The starting design is a nanobody that rests all three CDR loops on a mostly helical face of its target, a putative bacterial toxin-antitoxin system toxin of the PIN family.

Target sequence: MKLILDSNIIIAAFATHGICHSIFEYCISNHEIYISEEILGEIEHNLASKIKLPDRIIKEIRTYLLGHCKISIPTEIESSKCRDESDLHILGLARNVMANIIISGDRDLLVLKEFEVTKIVSSREFWEMVKK

Starting nanobody: EVQLLESGGGLVQPGGSLRLSCAASGFTFDMYLMSWVRQAPGKGPEWVSGIFFGGLSTYYADSVKGRFTISRDNSKNTLYLQMNSLRAEDTAVYYCAKITILEYLTESFDYRGQGTLVTVSS

Folding the sequences together gives this model.
């Protein structure tokens, strides 16, 4: 399947031993993870400003993600499609790559439940699907 | 199941060298930061060194900087610690640990191996 993980899911996967870690490890082994410069930028910004990682470490995380994920460019999405304009790039990426699933913890994305051909699920919902 | 198996400890004279190894299994090795932690007799654990995913970013406690070199071989799921110019105060049980970014920042760890004893003595 073609998957998109939002930046917070990926940050949690590196930060803790929790469910997001298990999801990310499963996805890199079994599916295609798509990423964009917008998602990478959000990850790098949060790692720098909130977690306060040194720049060299952030670059290693970037290099790791580029080695395990497929990079693509989001299409433009009408601002009316999501309450939070900062989430439009996730929908634009999903449209461009025809993603099967977006995994997100963002309420404004989750409320949509789906976007065109793409399902939008939480970490817990995704993990329950895998366990079956 | 996560397994970390340290080896390479032993008795060495001050000024000598040892190379420690840690064989890892049961997890995706290249997804984790790895570290060495030591525990001297009667003391709490002390963070020694850490290394990031690709092996390019490394960290050392001030007490070992310039003497110890951490490395990893992701194709063999193995972590290494080259210890040079050993001193009596380096005597400890050495453990490898898999860690997350938060554990790196807090100098903590959840999983470690059984340890390997390093004794530096005349």
């Amino acid at each position: 399947m073609k998957l998109i993980l939002d930046s917070n899911i990926i940050i949690a996967a590196f930060a803790t031993h929790g469910i997001c870690h298990s999801i990310f490890e499963y996805c890199i082994s079994n599916h295609e993870i798509y990423i964009s410069e917008e998602i990478l930028g959000e990850i790098e910004h949060n790692l720098a400003s909130k977690i306060k990682l040194p720049d060299r470490i952030i670059k290693e995380i970037r290099t790791y993600l580029l080695g395990h994920c497929k990079i693509s460019i989001p299409t433009e999405i009408e601002s009316s499609k999501c309450r939070d304009e900062s989430d439009l790039h996730i929908l634009g990426l999903a449209r461009n790559v025809m993603a099967n699933i977006i995994i997100s913890g963002d309420r404004d994305l989750l409320v949509l439940k789906e976007f065109e051909v793409t399902k939008i699920v939480s970490s817990r919902e995704f993990w329950e699907m895998v366990k079956k | 199941e996560v397994q970390l198996l340290e080896s390479g400890g032993g008795l060495v004279q001050p000024g000598g060298s040892l190379r420690l190894s840690c064989a890892a299994s049961g997890f995706t090795f290249d997804m984790y930061l790895m570290s060495w932690v030591r525990q001297a007799p009667g003391k709490g654990p002390e963070w020694v060194s850490g290394i990031f995913f690709g092996g390019l970013s490394t960290y050392y406690a001030d007490s070992v900087k310039g003497r110890f070199t951490i490395s990893r071989d992701n194709s063999k799921n193995t972590l290494y610690l080259q210890m040079n110019s050993l001193r009596a105060e380096d005597t400890a049980v050495y453990y490898c640990a898999k860690i997350t970014i938060l554990e790196y920042l807090t100098e903590s760890f959840d999983y470690r191996g059984q340890g390997t004893l390093v004794t530096v003595s005349s």

All structures and binding effects here are computed, not measured. Residues are numbered sequentially along each chain, without an antibody numbering scheme.

In CDR1, T28, M31 and Y32 gather around target H21 and E25, with M31 also reaching F24 and Y64. CDR2 lays F52 on target I57 and F53 on F14 and I61, and hydrogen-bonds to E60. CDR3 follows the target from F14 to H17, pairing backbone with backbone, and also touches target L53. Each mutant is made from the incumbent, the best design so far.

The first mutant combines L33I and I101L. L33 in CDR1 has no lasting contact with the target, while I101 in CDR3 bonds to the backbone of target F14 and touches F14 and L53. Predicted affinity increases, and both changes are kept. L101 retains those contacts and adds target A15 and I61, though binder M31 slips off E25. Since I33 also makes no steady contact, a better fit of leucine in this hydrophobic patch is plausible, but the two changes are not tested apart.

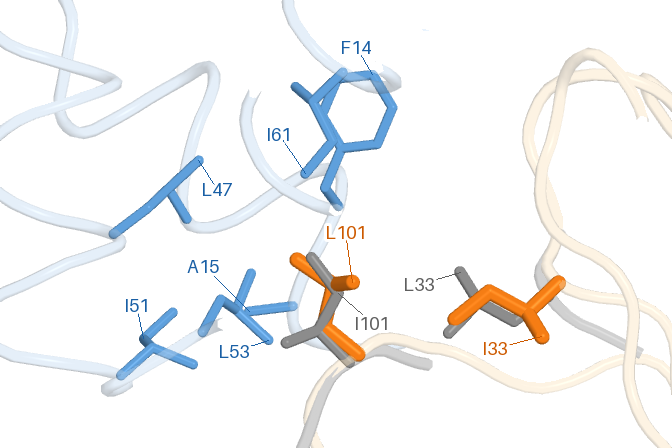
I101L and L33I near target F14, A15, L53 and I61, with old side chains gray, new ones orange and target residues blue. Dashes in these pictures mark polar contacts in a single prediction; the text counts only contacts that most of the models share.

L102G removes a CDR3 side chain that lies on target A15, at a position whose backbone also bonds to that of A15. The mutant comes out behind in the prediction. It cannot be placed reliably on the target, so there are no new contacts to read. Glycine may leave the loop too flexible to hold its backbone pairing.

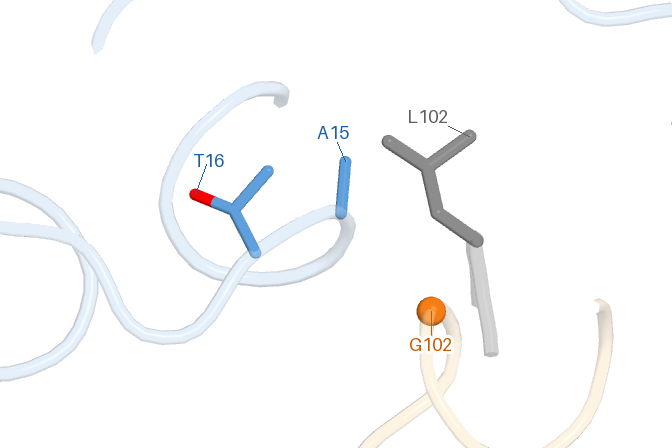
L102G beside target A15 and T16.

L101A, L102I and Y111K arrive together in CDR3. L101 sits among target F14, A15, L53 and I61, L102 lies on A15, and Y111 touches H17. Predicted affinity decreases sharply, and the binding pose becomes uncertain. Alanine would leave much of the hydrophobic patch uncovered, though the β-branched isoleucine or the new positive charge could also contribute.

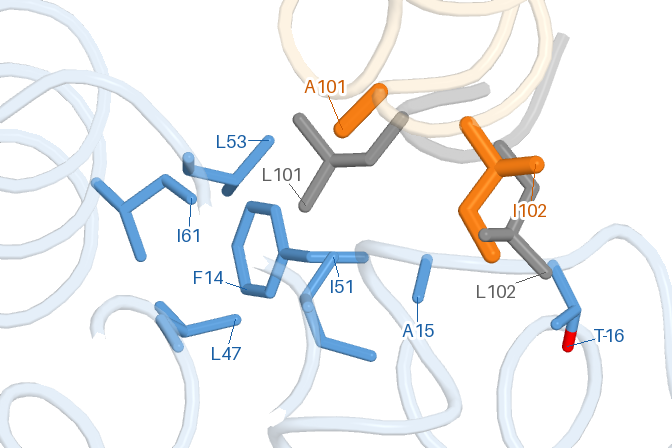
L101A and L102I with target F14, A15, T16, L53 and I61.

L102E puts an acid in place of the leucine lying on target A15. Predicted affinity is about unchanged, and the incumbent stays. E102 keeps the backbone bond to A15 but gives up the packing, and the binder also sheds some contact with target E60 and L53. Set beside the glycine result, this suggests that position 102 serves more through its backbone shape than through a hydrophobic side chain.

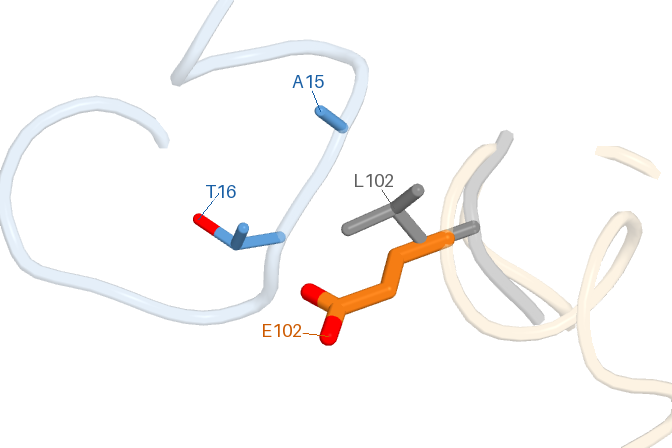
L102E next to target A15 and T16.

The next mutant carries F53M, G55A and L101H. In CDR2, F53 touches target F14, E60 and I61 and G55 grazes E60, while L101 meets F14 and I61 from CDR3. It comes out far behind in the prediction, with no dependable pose. Losing an aromatic ring and bringing polar histidine to the same hydrophobic patch probably both hurt, but neither can be separated from the loss of glycine.

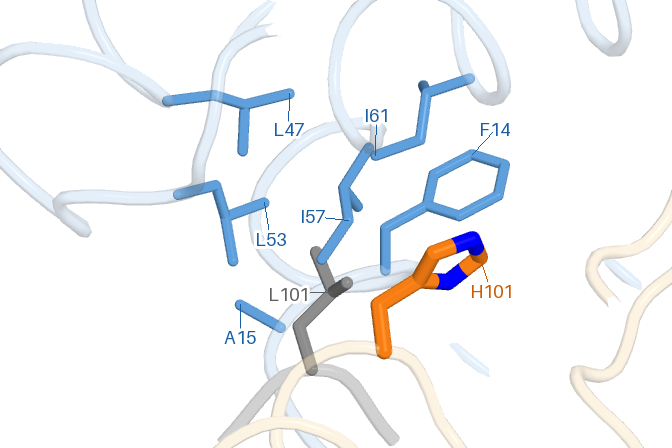
L101H among target F14, A15, L53, I57 and I61.

L101P alone replaces the leucine that covers this patch and bonds to the backbone of target F14. Predicted affinity decreases. Proline touches target F14, L53 and I57 but misses A15 and I61, and the bond to F14 is gone. So are the backbone bonds from binder L102 to A15 and from binder S57 to E60. With its rigid ring and no amide hydrogen, proline likely disturbs the pairing beyond its own position.

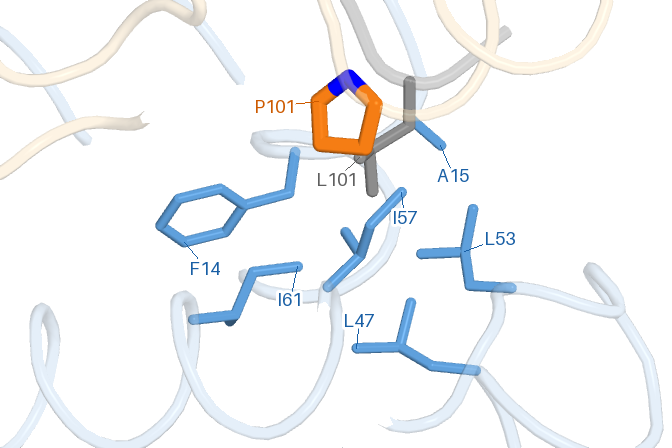
L101P with target F14, A15, L53, I57 and I61.

G54L adds a side chain in CDR2, where glycine offers only a backbone hydrogen bond to target E60. Predicted affinity increases greatly, and this mutant becomes the incumbent. L54 keeps the bond and settles against target E60, T63 and Y64, while the backbone of binder G55 gains its own bond to E60. A few neighbouring contacts shift or drop away. The likely benefit is that leucine covers helix surface that glycine leaves bare.

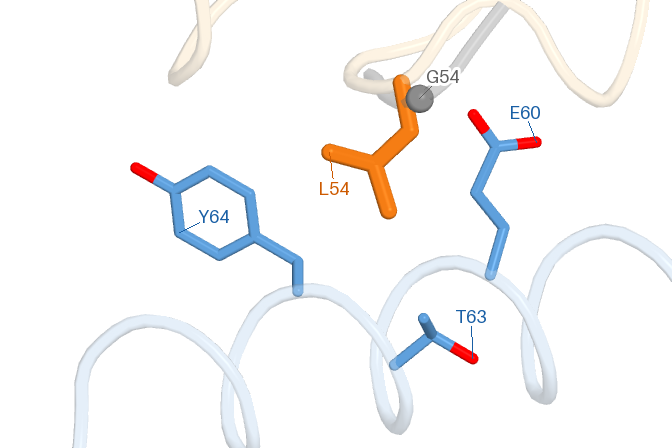
G54L against target E60, T63 and Y64.

D30G is paired with Y104H. In the incumbent, D30 of CDR1 hydrogen-bonds to target Y64 and H68 and leans on Y64, whereas Y104 of CDR3 only brushes I57. The pair comes out far behind in the prediction. G30 hardly reaches Y64, H104 makes no lasting contact, and binder Y111 leaves target H17. The lost aspartate bonds are the most visible explanation, although no mutant tests D30G alone.

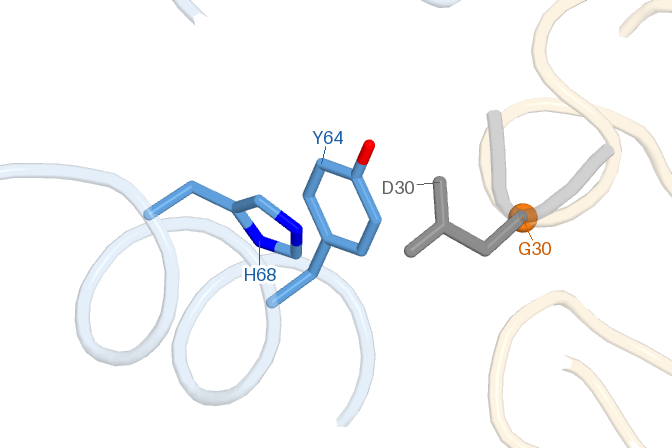
D30G near target Y64 and H68.

L56S shortens a CDR2 residue that both lies against target E60 and bonds to it through the backbone. Predicted affinity decreases, so leucine stays. Serine preserves the bond but loses the packing, which suggests that side-chain cover over E60 adds something beyond the hydrogen bonds around its carboxylate.

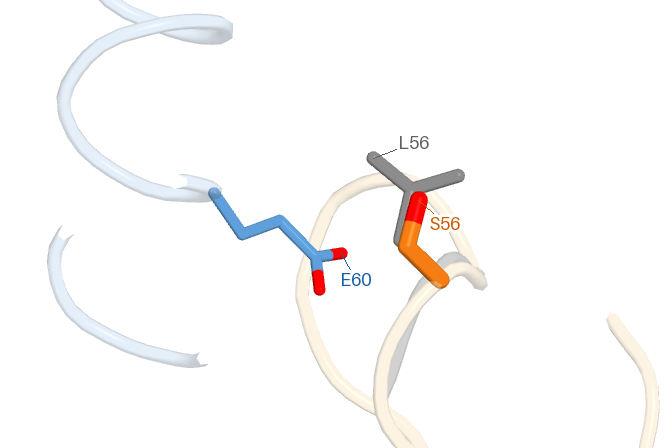
L56S beside target E60.

L54D and L102Y alter two loops at once. L54 rests on target E60, T63 and Y64, and L102 now contributes only its backbone bond to A15. The result is a large decrease in predicted affinity. D54 has no stable contact, binder G55 and L56 each lose a contact with E60, and binder D30 loses its bond to H68. Y102 gains packing on target A15, T16 and I51. Repulsion between the new aspartate and E60 probably outweighs anything the tyrosine offers.

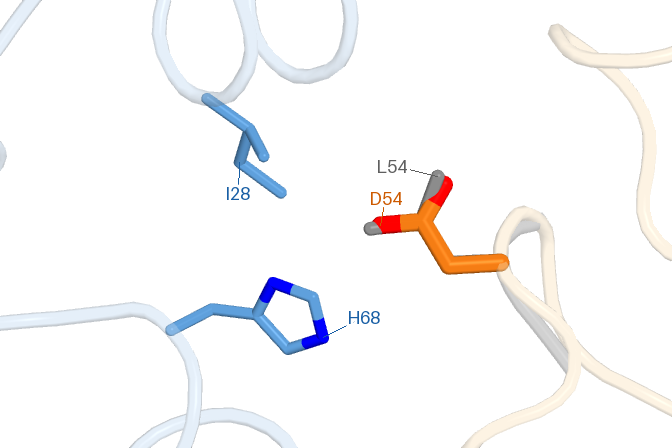
L54D with target I28 and H68, the old binder laid onto the new pose.

M31F changes the CDR1 methionine that sits among target A13, H21, F24 and E25. It comes out ahead in the prediction and is carried forward. F31 keeps all of those neighbours and adds target F14 and Y64, and the adjacent binder Y32 gains a hydrogen bond to E25. CDR3 contacts rearrange a little. A broad, rigid ring seems to fill this largely aromatic site better than a flexible methionine does.

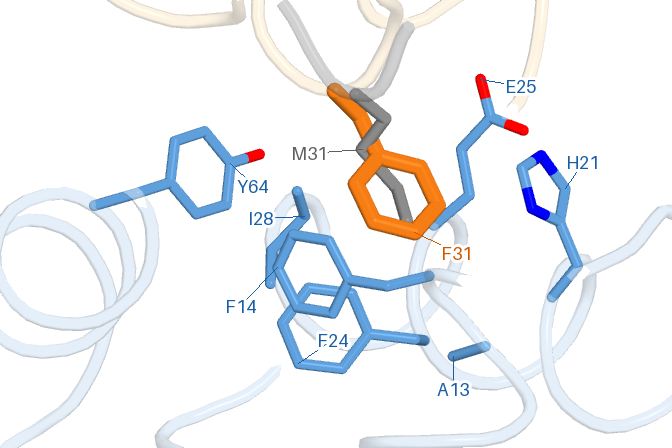
M31F among target A13, F14, H21, F24, E25 and Y64.

L101V trims the leucine that now touches target F14, A15 and L53 and bonds to the F14 backbone. The mutant comes out about level in the prediction, and leucine is retained. Valine still meets F14 and L53, but loses the A15 contact and the backbone bond, and binder T100 loses its bond to A15. The contacts do not explain why this costs so little; hydrophobic cover of F14 and L53 may suffice while position 102 stays paired with A15.

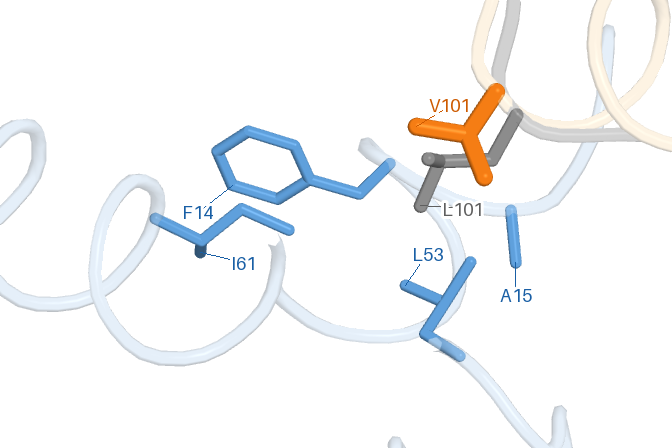
L101V with target F14, A15, L53 and I61.

F31L exchanges the ring lying among target A13, F14, H21, F24, E25 and Y64 for a smaller aliphatic group. Predicted affinity decreases. Leucine reaches all of these except A13, while binder Y32 loses its hold on E25 and binder L102 leaves T16. As with methionine, the inference is that the site prefers the ring, which may also help to position Y32.

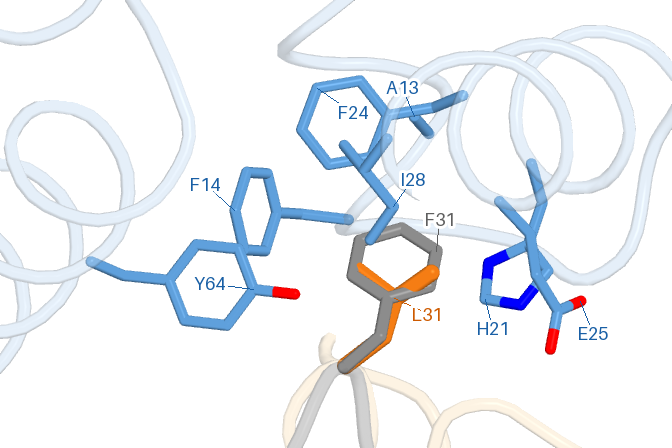
F31L amid target A13, F14, H21, F24, E25 and Y64.

Y32T and F52K replace two aromatic residues. Y32 lies against target H21 and E25 and hydrogen-bonds to both, and F52 rests on target I57. This mutant falls far behind in the prediction and yields no trustworthy pose. Threonine is probably too short to stand in for tyrosine, and lysine brings a charge to a hydrophobic contact. Either or both could be responsible.

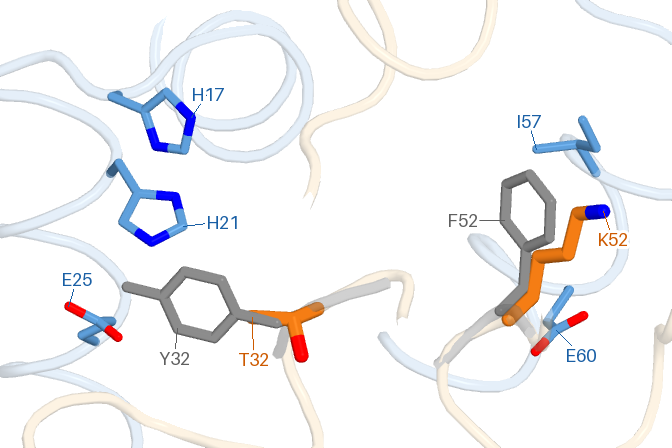
Y32T and F52K with target H17, H21, E25, I57 and E60.

Another mutant joins Y32H, L54T and L56V. Y32 spans target H21 and E25, L54 covers E60, T63 and Y64, and L56 lies on E60. Predicted affinity decreases. H32 holds H21 but not E25, T54 gains a hydrogen bond to E60 but loses Y64, and V56 keeps only its backbone bond. Binder G55 also lets go of E60. Each new side chain is smaller, and the added bond apparently does not repay the combined losses.

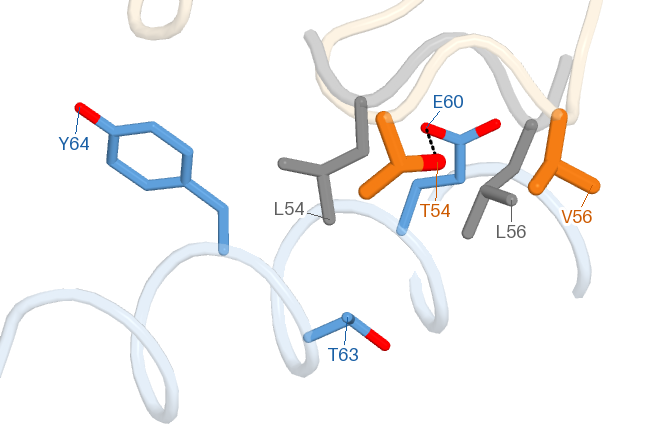
L54T and L56V beside target E60, T63 and Y64.

T100I, L102E and E103D all face the target loop at T16 and H17. T100 touches both residues and bonds to the A15 backbone, L102 pairs with A15 and touches T16, and E103 hydrogen-bonds to H17. The mutant comes out ahead in the prediction, and all three changes are kept. I100 gives up the threonine's bond but extends its packing to target H21. E102 adds a bond to the H17 backbone, D103 still bonds to H17, and binder L105 leaves target L53. Because L102E alone makes little difference in an earlier incumbent, the gain may come from the other changes or from the combination.

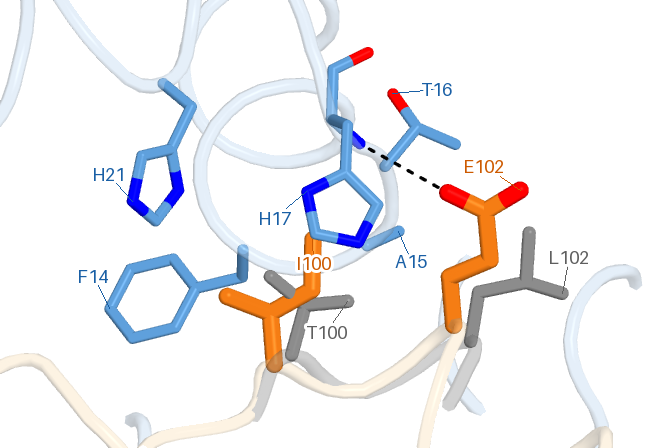
T100I and L102E with target F14, A15, T16, H17 and H21.

That mutant is the best design overall. It carries M31F, L33I, G54L, T100I, I101L, L102E and E103D, has a confidently modelled interface, and comes out far ahead of the starting design in the prediction.

Final nanobody: EVQLLESGGGLVQPGGSLRLSCAASGFTFDFYIMSWVRQAPGKGPEWVSGIFFLGLSTYYADSVKGRFTISRDNSKNTLYLQMNSLRAEDTAVYYCAKIILEDYLTESFDYRGQGTLVTVSS

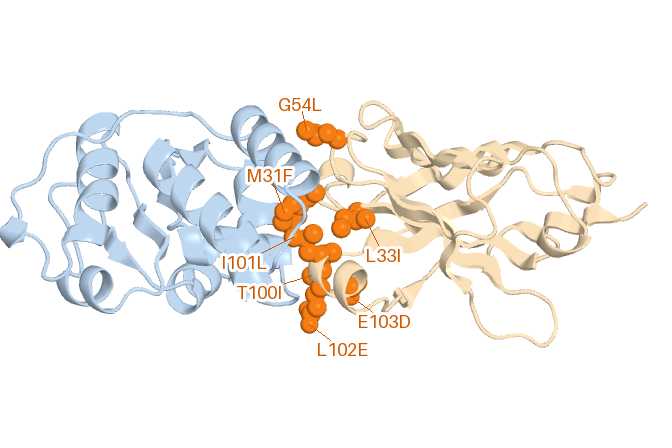
The whole final complex, with the target pale blue, the binder pale orange and side chains that differ from the start as orange spheres.

Against this target, the predictions favor well-filled hydrophobic sites bordered by hydrogen bonds. In CDR2 that means leucine at 54, the clearest single gain, over target E60, T63 and Y64, along with leucine at 56 and backbone bonds from positions 54 to 57 converging on E60. Binder F52 and F53 cover target I57, F14 and I61, though they are only tested alongside other changes. In CDR1, phenylalanine at 31 is preferred to methionine or leucine. Combined mutants also argue for keeping binder D30, which bonds to target Y64 and H68, and binder Y32, which bonds to H21 and E25.

In CDR3, the predictions favor an aliphatic residue such as leucine or valine at 101, against target F14 and L53, and a residue at 102 that preserves the backbone pairing with A15, as leucine and glutamate do. Binder I100, E102 and D103 suit the target's T16 and H17 loop as a set. The changes to avoid are proline at 101, glycine at 102 and serine at 56. On the less direct evidence of combined mutants, so are an acid at 54 facing target E60, lysine at 52, shorter side chains at 30 and 32, and a very small or polar residue at 101.